Client: The target is a DUF3788 domain-containing protein from Bacteroidota, and the binder is a nanobody.
Target sequence: MEAQMLLRDADIFPSDKILEEALGKNIHNVLLSFLEAVTNKEYGLVIEWRYYNDGKAWLGKAVYKKKTIFWLSVWEGFFKTSFFFTEKHLEAIAELDISETIKDEFAKAKTIGKLISMIFDVNKEDQLDDLLTVVRFKKSLK
Starting nanobody sequence: QVQLVESGGGLVQAGGSLRLSCAASGSTKDFEAMGWYRQAPGKQRELVAAIDSEGEIDYADSVKGRFTLSRDNAKNTVYLQMNSLKPEDTAVYYCNVFAFFSYWGQGTQVTVSS

Backbone model:
């Protein structure tokens, strides 16, 4: 089954209402919980939405002090967080307290230049603990 | 929203130098990596040098010590200084920016004659 990327109209900003219409109530609630957690004082991230003409979609960029932590995209049936790492991070990622499924997918990920992607397709609240662990890890990198 | 303008290619004799530049319009704080790839006739496109968002630079083994990537943050521009050029460096050089989507320049020909 092939998922479709959403938020593809440059004239329609991804307001909270638009996000709920795209994701449905349940997944939108998961997104709200995630965004509340990462934008609080402890995490301190800011979400910057922008339309990218070359990909014809709105993307959210989660930023901490000018450092990109993850990219947020909206798809049919889930929202996606995309983290980018390099080979120097492999050993530390292997030691993270996150599911082996995520680690296995990361180990097999296709590189983009020297970048290695770590992807979460999120549609359930029980995925958030792992996701937040990776957010904290990425924030800690220099 | 990211547009790449490349310059600096050309014909040079072995042992010579060239400096490539790539100016990105839009915000460079949107990129995860920026740099240069090259493709010689009959070969696959290969990474030459890239800088990531942490400022760490990676070079292909074949160019280490001869090529230097640098970045001017104020101008959203990366430069590739190519010294001690060899005929095997002959290729089309492409600027690349990765920011969730991958963006490529038009390519600039570098030809190194013996």
How should I read the results, and what does the site look like?

Consultant: Everything here is computed: models generate the complexes, and predicted binding comes from scoring their interfaces, not from an experiment. Residue numbers simply count along each chain, not by an antibody scheme. The target site mixes greasy and charged surface. Trp71, Phe84, Leu59, Ile112 and Leu115 offer hydrophobic contacts, while Arg50, Lys61, Lys88 and Lys114 supply positive charge. In the starting model, the nanobody's Phe98, Phe100 and Phe101 meet the greasy part, and Asp30, Glu54 and Glu56 pair with basic residues. I call the best design so far the parent sequence.

Client: Phe98 is in CDR3, against the target's Phe84, Ile112 and Leu115. What does Phe98→Leu do?

Consultant: It underperforms the parent sequence in silico, so Phe98 stays. The model finds no reliable placement for Leu98, so there are no new contacts to interpret. One possible reason is that leucine, lacking an aromatic ring, fills this greasy patch less well.

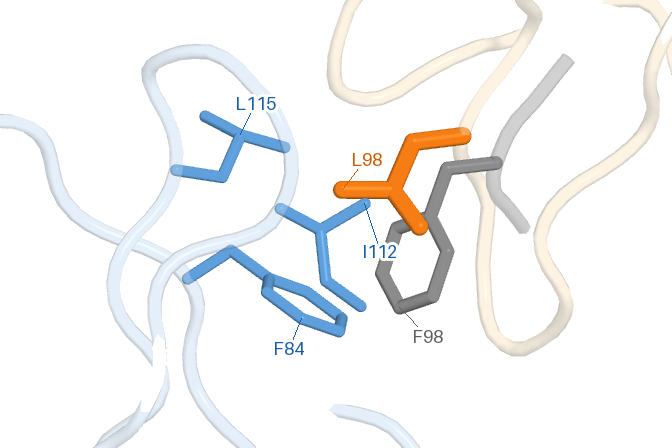
Phe98→Leu near target residues Phe84, Ile112 and Leu115, with the old side chain in gray, the new one in orange and the target in blue. Each close-up shows one of several predicted models, with close polar atoms joined by dashes; the description keeps to bonds found in a majority of the models.

Client: Ala33 is in CDR1 and touches the target's Leu115. What about Ala33→Leu?

Consultant: Predicted binding is improved, and Leu33 joins the parent sequence. Alanine reaches only Leu115, whereas Leu33 also lies against Gly113 and Lys114. The larger hydrophobic side chain probably covers more of this loop. A few contacts elsewhere disappear, including Asp30's salt bridge with Arg50, but the design still comes out ahead.

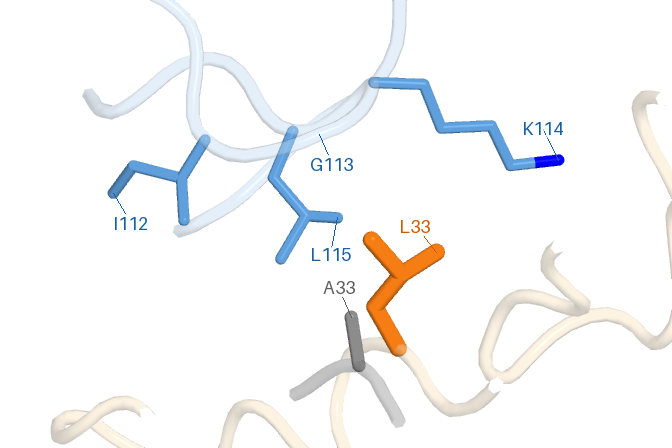
Ala33→Leu beside target residues Ile112, Gly113, Lys114 and Leu115.

Client: Thr28, also in CDR1, has no steady contact with the target. What happens with Thr28→Ser?

Consultant: Predicted binding is essentially unchanged, so the parent sequence keeps Thr28. Ser28 only grazes the target's Arg50 and Lys61. Swapping one small polar residue for another at the margin of the interface would be expected to matter little.

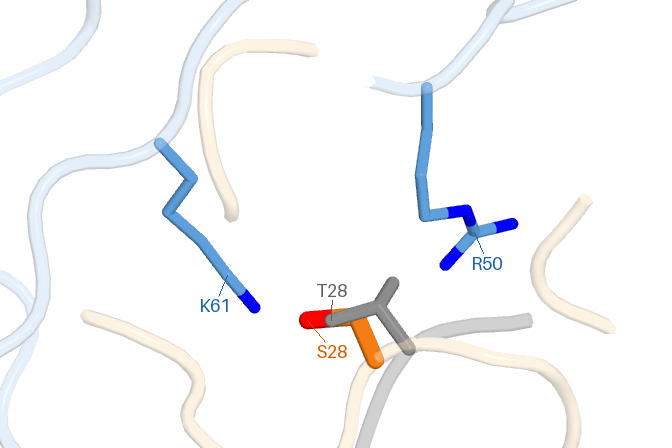
Thr28→Ser near target residues Arg50 and Lys61.

Client: Now that Leu33 is in place, how does Phe98→Leu fare?

Consultant: The modelled interaction gets weaker again, and Phe98 is retained. This time Leu98 has a readable position: it still touches Ile112 and Leu115 but no longer meets Phe84. Losing the aromatic ring that faced Phe84 is a plausible cause, though Asp58 also loses a salt bridge with Lys114 in this model.

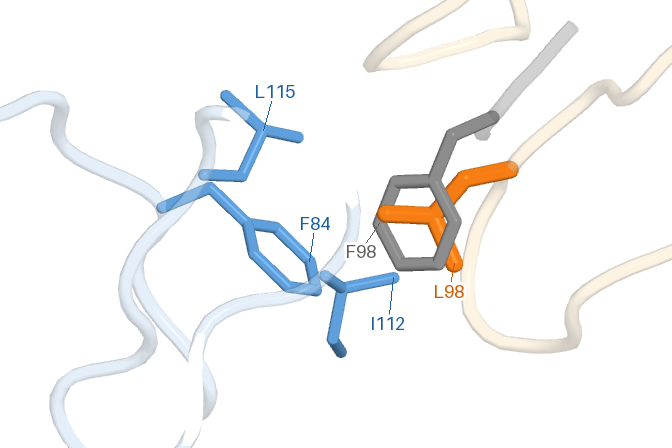
Phe98→Leu in the Leu33 background, with target residues Phe84, Ile112 and Leu115.

Client: Asp52 in CDR2 forms a salt bridge with the target's Lys114. What does Asp52→Asn do?

Consultant: This swap is predicted to be deleterious, and Asp52 stays. Asn52 is similar in size but neutral, so it cannot form the salt bridge; it merely brushes Thr86. The lost charge pairing likely explains the result, although Leu33 also gives up its contacts with Gly113 and Lys114.

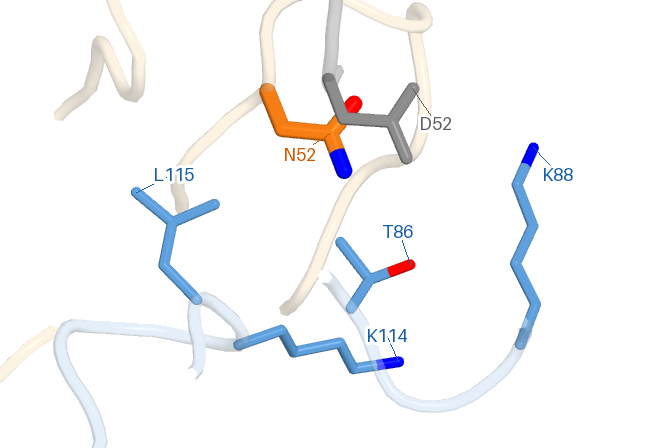
Asp52→Asn with target residues Thr86, Lys88, Lys114 and Leu115.

Client: Lys29 in CDR1 has no steady partner on the target. How about Lys29→Asp?

Consultant: The design outperforms the parent sequence in silico, and Asp29 is carried forward. The new side chain forms salt bridges with the target's Arg50 and Lys61 and a hydrogen bond with Tyr52. Replacing a positive charge with a negative one seems to suit this basic patch. Neighboring Asp30 loses its own salt bridge with Lys61, so part of the gain is a change of partner.

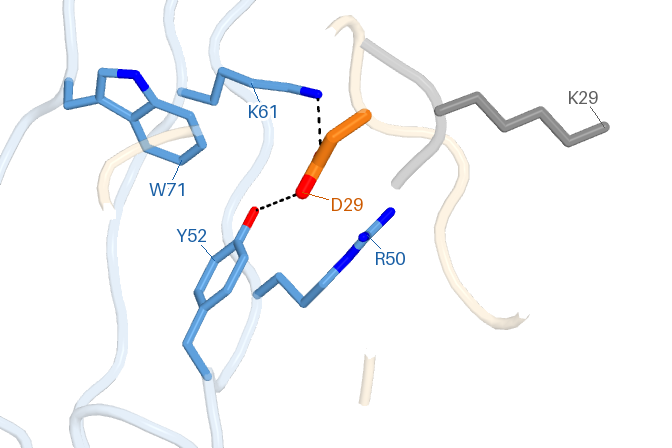
Lys29→Asp near target residues Arg50, Tyr52, Lys61 and Trp71.

Client: Tyr103 in CDR3 rests against the target's Asp54. Does Tyr103→Arg change anything?

Consultant: Not noticeably: the swap is predicted to be neutral, and Tyr103 remains. Arg103 keeps the contact with Asp54 and adds a salt bridge to it. That gain may be offset by losses elsewhere, since Asp29 drops its links to Tyr52 and Lys61 and Asp52 drops one to Lys88.

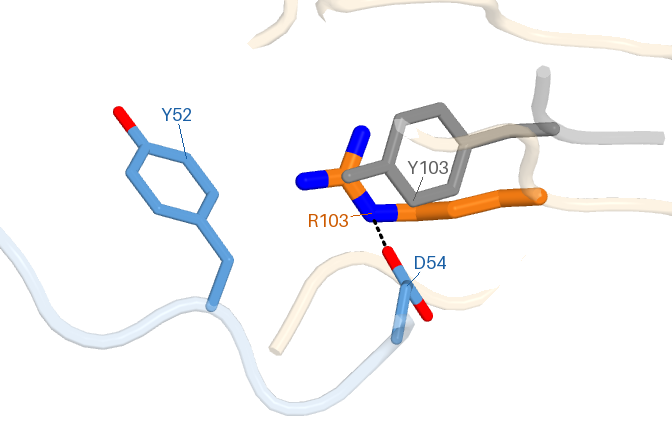
Tyr103→Arg beside target residues Tyr52 and Asp54.

Client: Phe101 in CDR3 lies across the target's Tyr52, Asp54, Gly55 and Leu59. What if it becomes serine, Phe101→Ser?

Consultant: Predicted binding is reduced, so Phe101 stays. Ser101 makes a hydrogen bond to Asp54, but the broad contact with Tyr52, Gly55 and Leu59 is gone. A small polar side chain probably cannot replace that aromatic surface, even though several new polar contacts appear in CDR1.

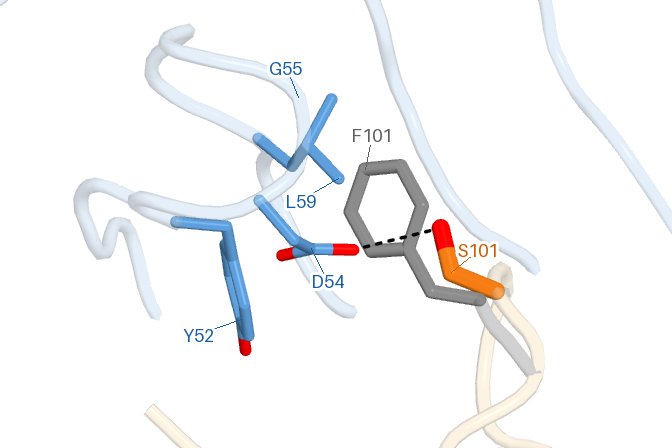
Phe101→Ser with target residues Tyr52, Asp54, Gly55 and Leu59.

Client: Back to position 33, where leucine touches Gly113, Lys114 and Leu115. What does Leu33→Trp do?

Consultant: It underperforms the parent sequence, which keeps Leu33. Trp33 still touches Lys114 and Leu115 but not Gly113. The bulky ring may fit less comfortably here than leucine. Nearby, Glu32 exchanges its hydrogen bond with Trp71 for a salt bridge with Lys138, and Asp29 loses its hydrogen bond to Tyr52.

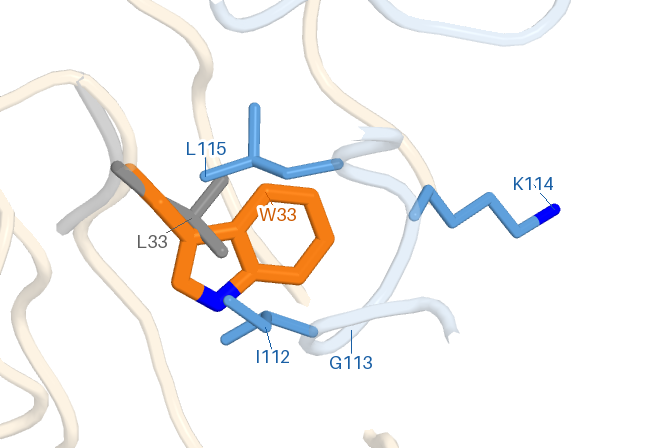
Leu33→Trp near target residues Ile112, Gly113, Lys114 and Leu115.

Client: Asp58 in CDR2 has a salt bridge with the target's Lys114. How does Asp58→Tyr compare?

Consultant: The modelled interaction gets stronger, and Tyr58 enters the parent sequence. The salt bridge is lost, but Tyr58 rests against both Lys114 and Thr86 and adds a hydrogen bond to Thr86. A larger side chain that combines an aromatic ring with a hydroxyl seems to make better use of this spot than a short acid.

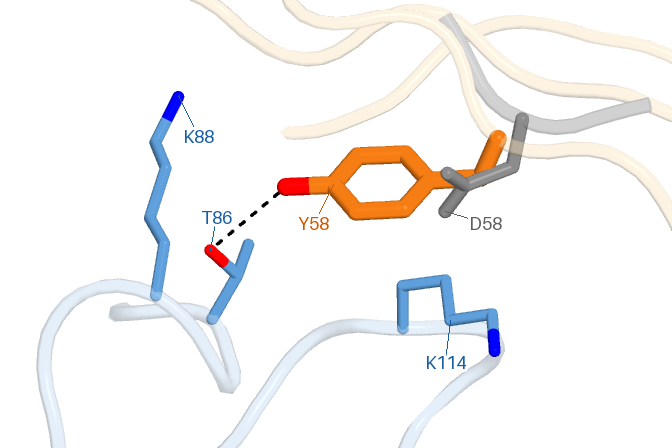
Asp58→Tyr with target residues Thr86, Lys88 and Lys114.

Client: Glu32 in CDR1 hydrogen-bonds to the target's Trp71 and touches Phe84 and Leu115. What about Glu32→Lys?

Consultant: This one is predicted to be strongly deleterious, and Glu32 stays. No trustworthy placement emerges for Lys32, so its contacts cannot be read. Reversing the charge beside a target surface rich in lysine is a likely problem.

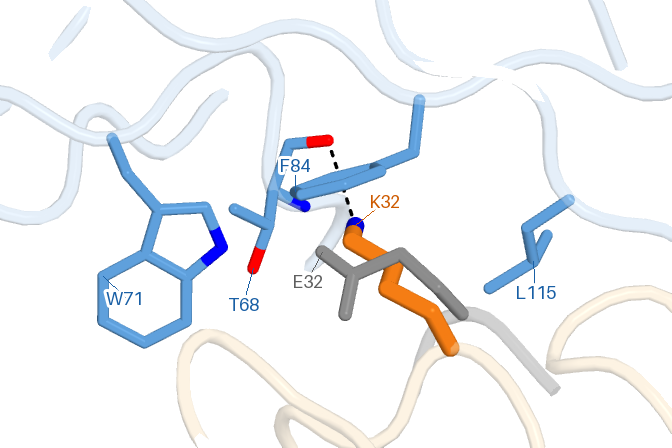
Glu32→Lys near target residues Thr68, Trp71, Phe84 and Leu115.

Client: Asp52 now pairs with the target's Lys88. Is Asp52→Thr any different from the asparagine version?

Consultant: It also scores below the parent sequence for predicted binding, so Asp52 is kept. Thr52 just skims Thr86 and has no salt bridge with Lys88. As with asparagine, the missing negative charge is the simplest explanation. Glu54 also loses hydrogen bonds to His89 and to the backbone of Lys142.

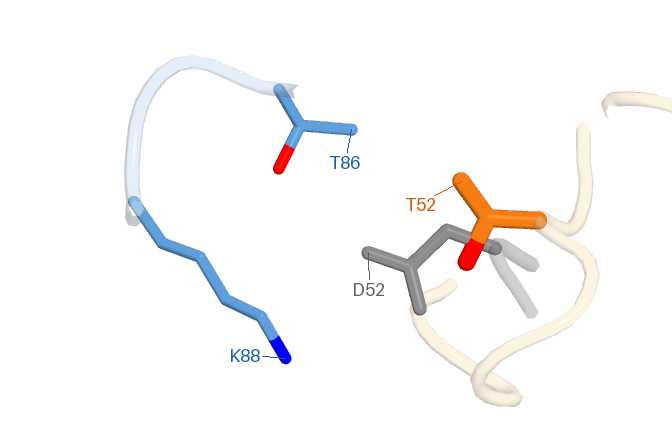
Asp52→Thr beside target residues Thr86 and Lys88.

Client: Position 98 again, this time with a longer, flexible side chain: Phe98→Met?

Consultant: The modelled interaction becomes much weaker, and Phe98 stays. Met98 retains Ile112 and Leu115 but loses Phe84, just as the readable leucine model did. Methionine is hydrophobic too, so the aromatic ring itself appears to matter. Glu32's hydrogen bond to Trp71 also vanishes.

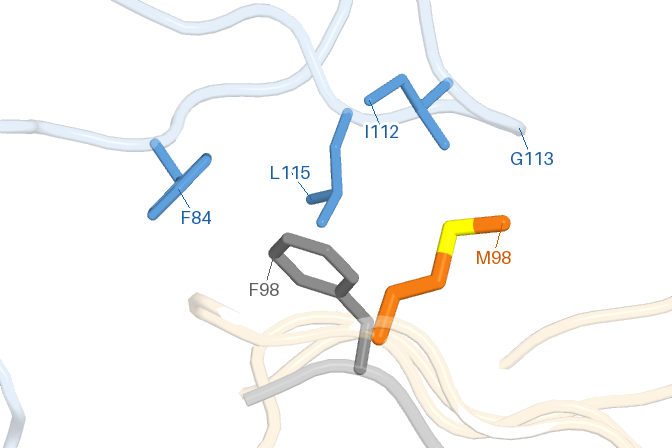
Phe98→Met with target residues Phe84, Ile112, Gly113 and Leu115.

Client: Ala99 in CDR3 makes only slight contact with the target's Trp71. What happens with Ala99→Asp?

Consultant: Predicted binding is improved, and Asp99 is carried forward. It forms a salt bridge with Lys61 while lying against Trp71. The added negative charge probably suits the lysine. There are costs: Asp30 gives up its contacts with Lys61, and Asp29 now sits close to the target's Glu48, which has the same charge.

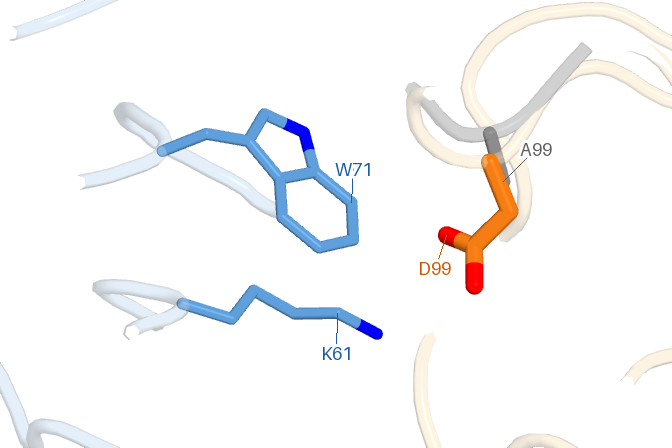
Ala99→Asp near target residues Lys61 and Trp71.

Client: Tyr58 contacts Thr86 and Lys114 on the target. What if it is trimmed, Tyr58→Ala?

Consultant: The trimmed design falls short of the parent sequence in silico, so Tyr58 stays. Ala58 still touches Lys114, but both the hydrogen bond and the contact with Thr86 are lost. The small side chain likely leaves too little surface and has no polar group to offer.

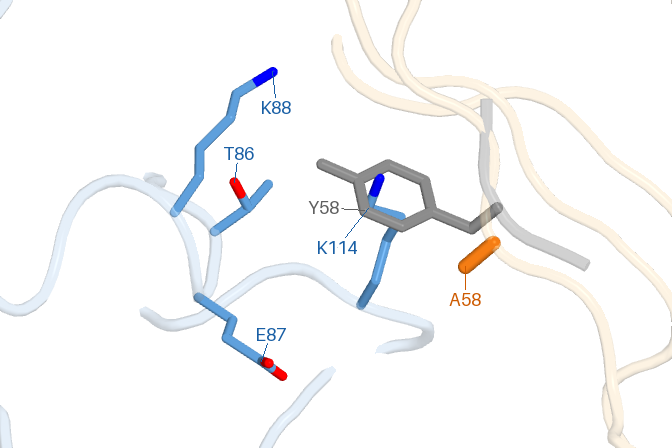
Tyr58→Ala with target residues Thr86, Glu87, Lys88 and Lys114.

Client: Which design finishes as the overall best?

Consultant: The parent sequence carrying Lys29→Asp, Ala33→Leu, Asp58→Tyr and Ala99→Asp. It is predicted to far outperform the starting nanobody, and its modelled interface is confident. Whether it really binds is unknown.
Final nanobody sequence: QVQLVESGGGLVQAGGSLRLSCAASGSTDDFELMGWYRQAPGKQRELVAAIDSEGEIYYADSVKGRFTLSRDNAKNTVYLQMNSLKPEDTAVYYCNVFDFFSYWGQGTQVTVSS

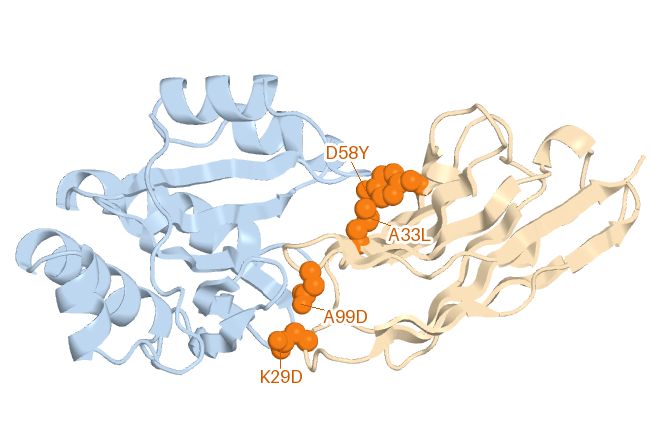
The whole final complex, with the target in pale blue, the nanobody in pale orange and the side chains that differ from the start as orange spheres.

Client: So what does this target want from a binder?

Consultant: The predictions favor aromatic side chains in CDR3 for the greasy surface. Phe98 should stay phenylalanine, since leucine and methionine both do worse; Phe101 should not become a small polar residue. Phe100 lies against Leu59, Trp71 and Phe84 in the final model, but no swap tests it.

Around the target's basic residues, they favor acids. Asp29 and Asp99 both reach Lys61, and Asp52 pairs with Lys88; neutral replacements at 52 lower the predicted binding. Glu32 should not become lysine. Glu54 and Glu56 also contact Lys88, though neither is tested. More acid is not always better: at position 58, tyrosine beats aspartate as well as alanine, apparently by engaging both Thr86 and Lys114.

Size matters at position 33, where leucine outperforms both the smaller alanine and the larger tryptophan. Positions 28 and 103 look tolerant of the single swap tried at each. Because contacts often shift elsewhere in these models, each explanation remains an inference, even where the predicted ranking is clear.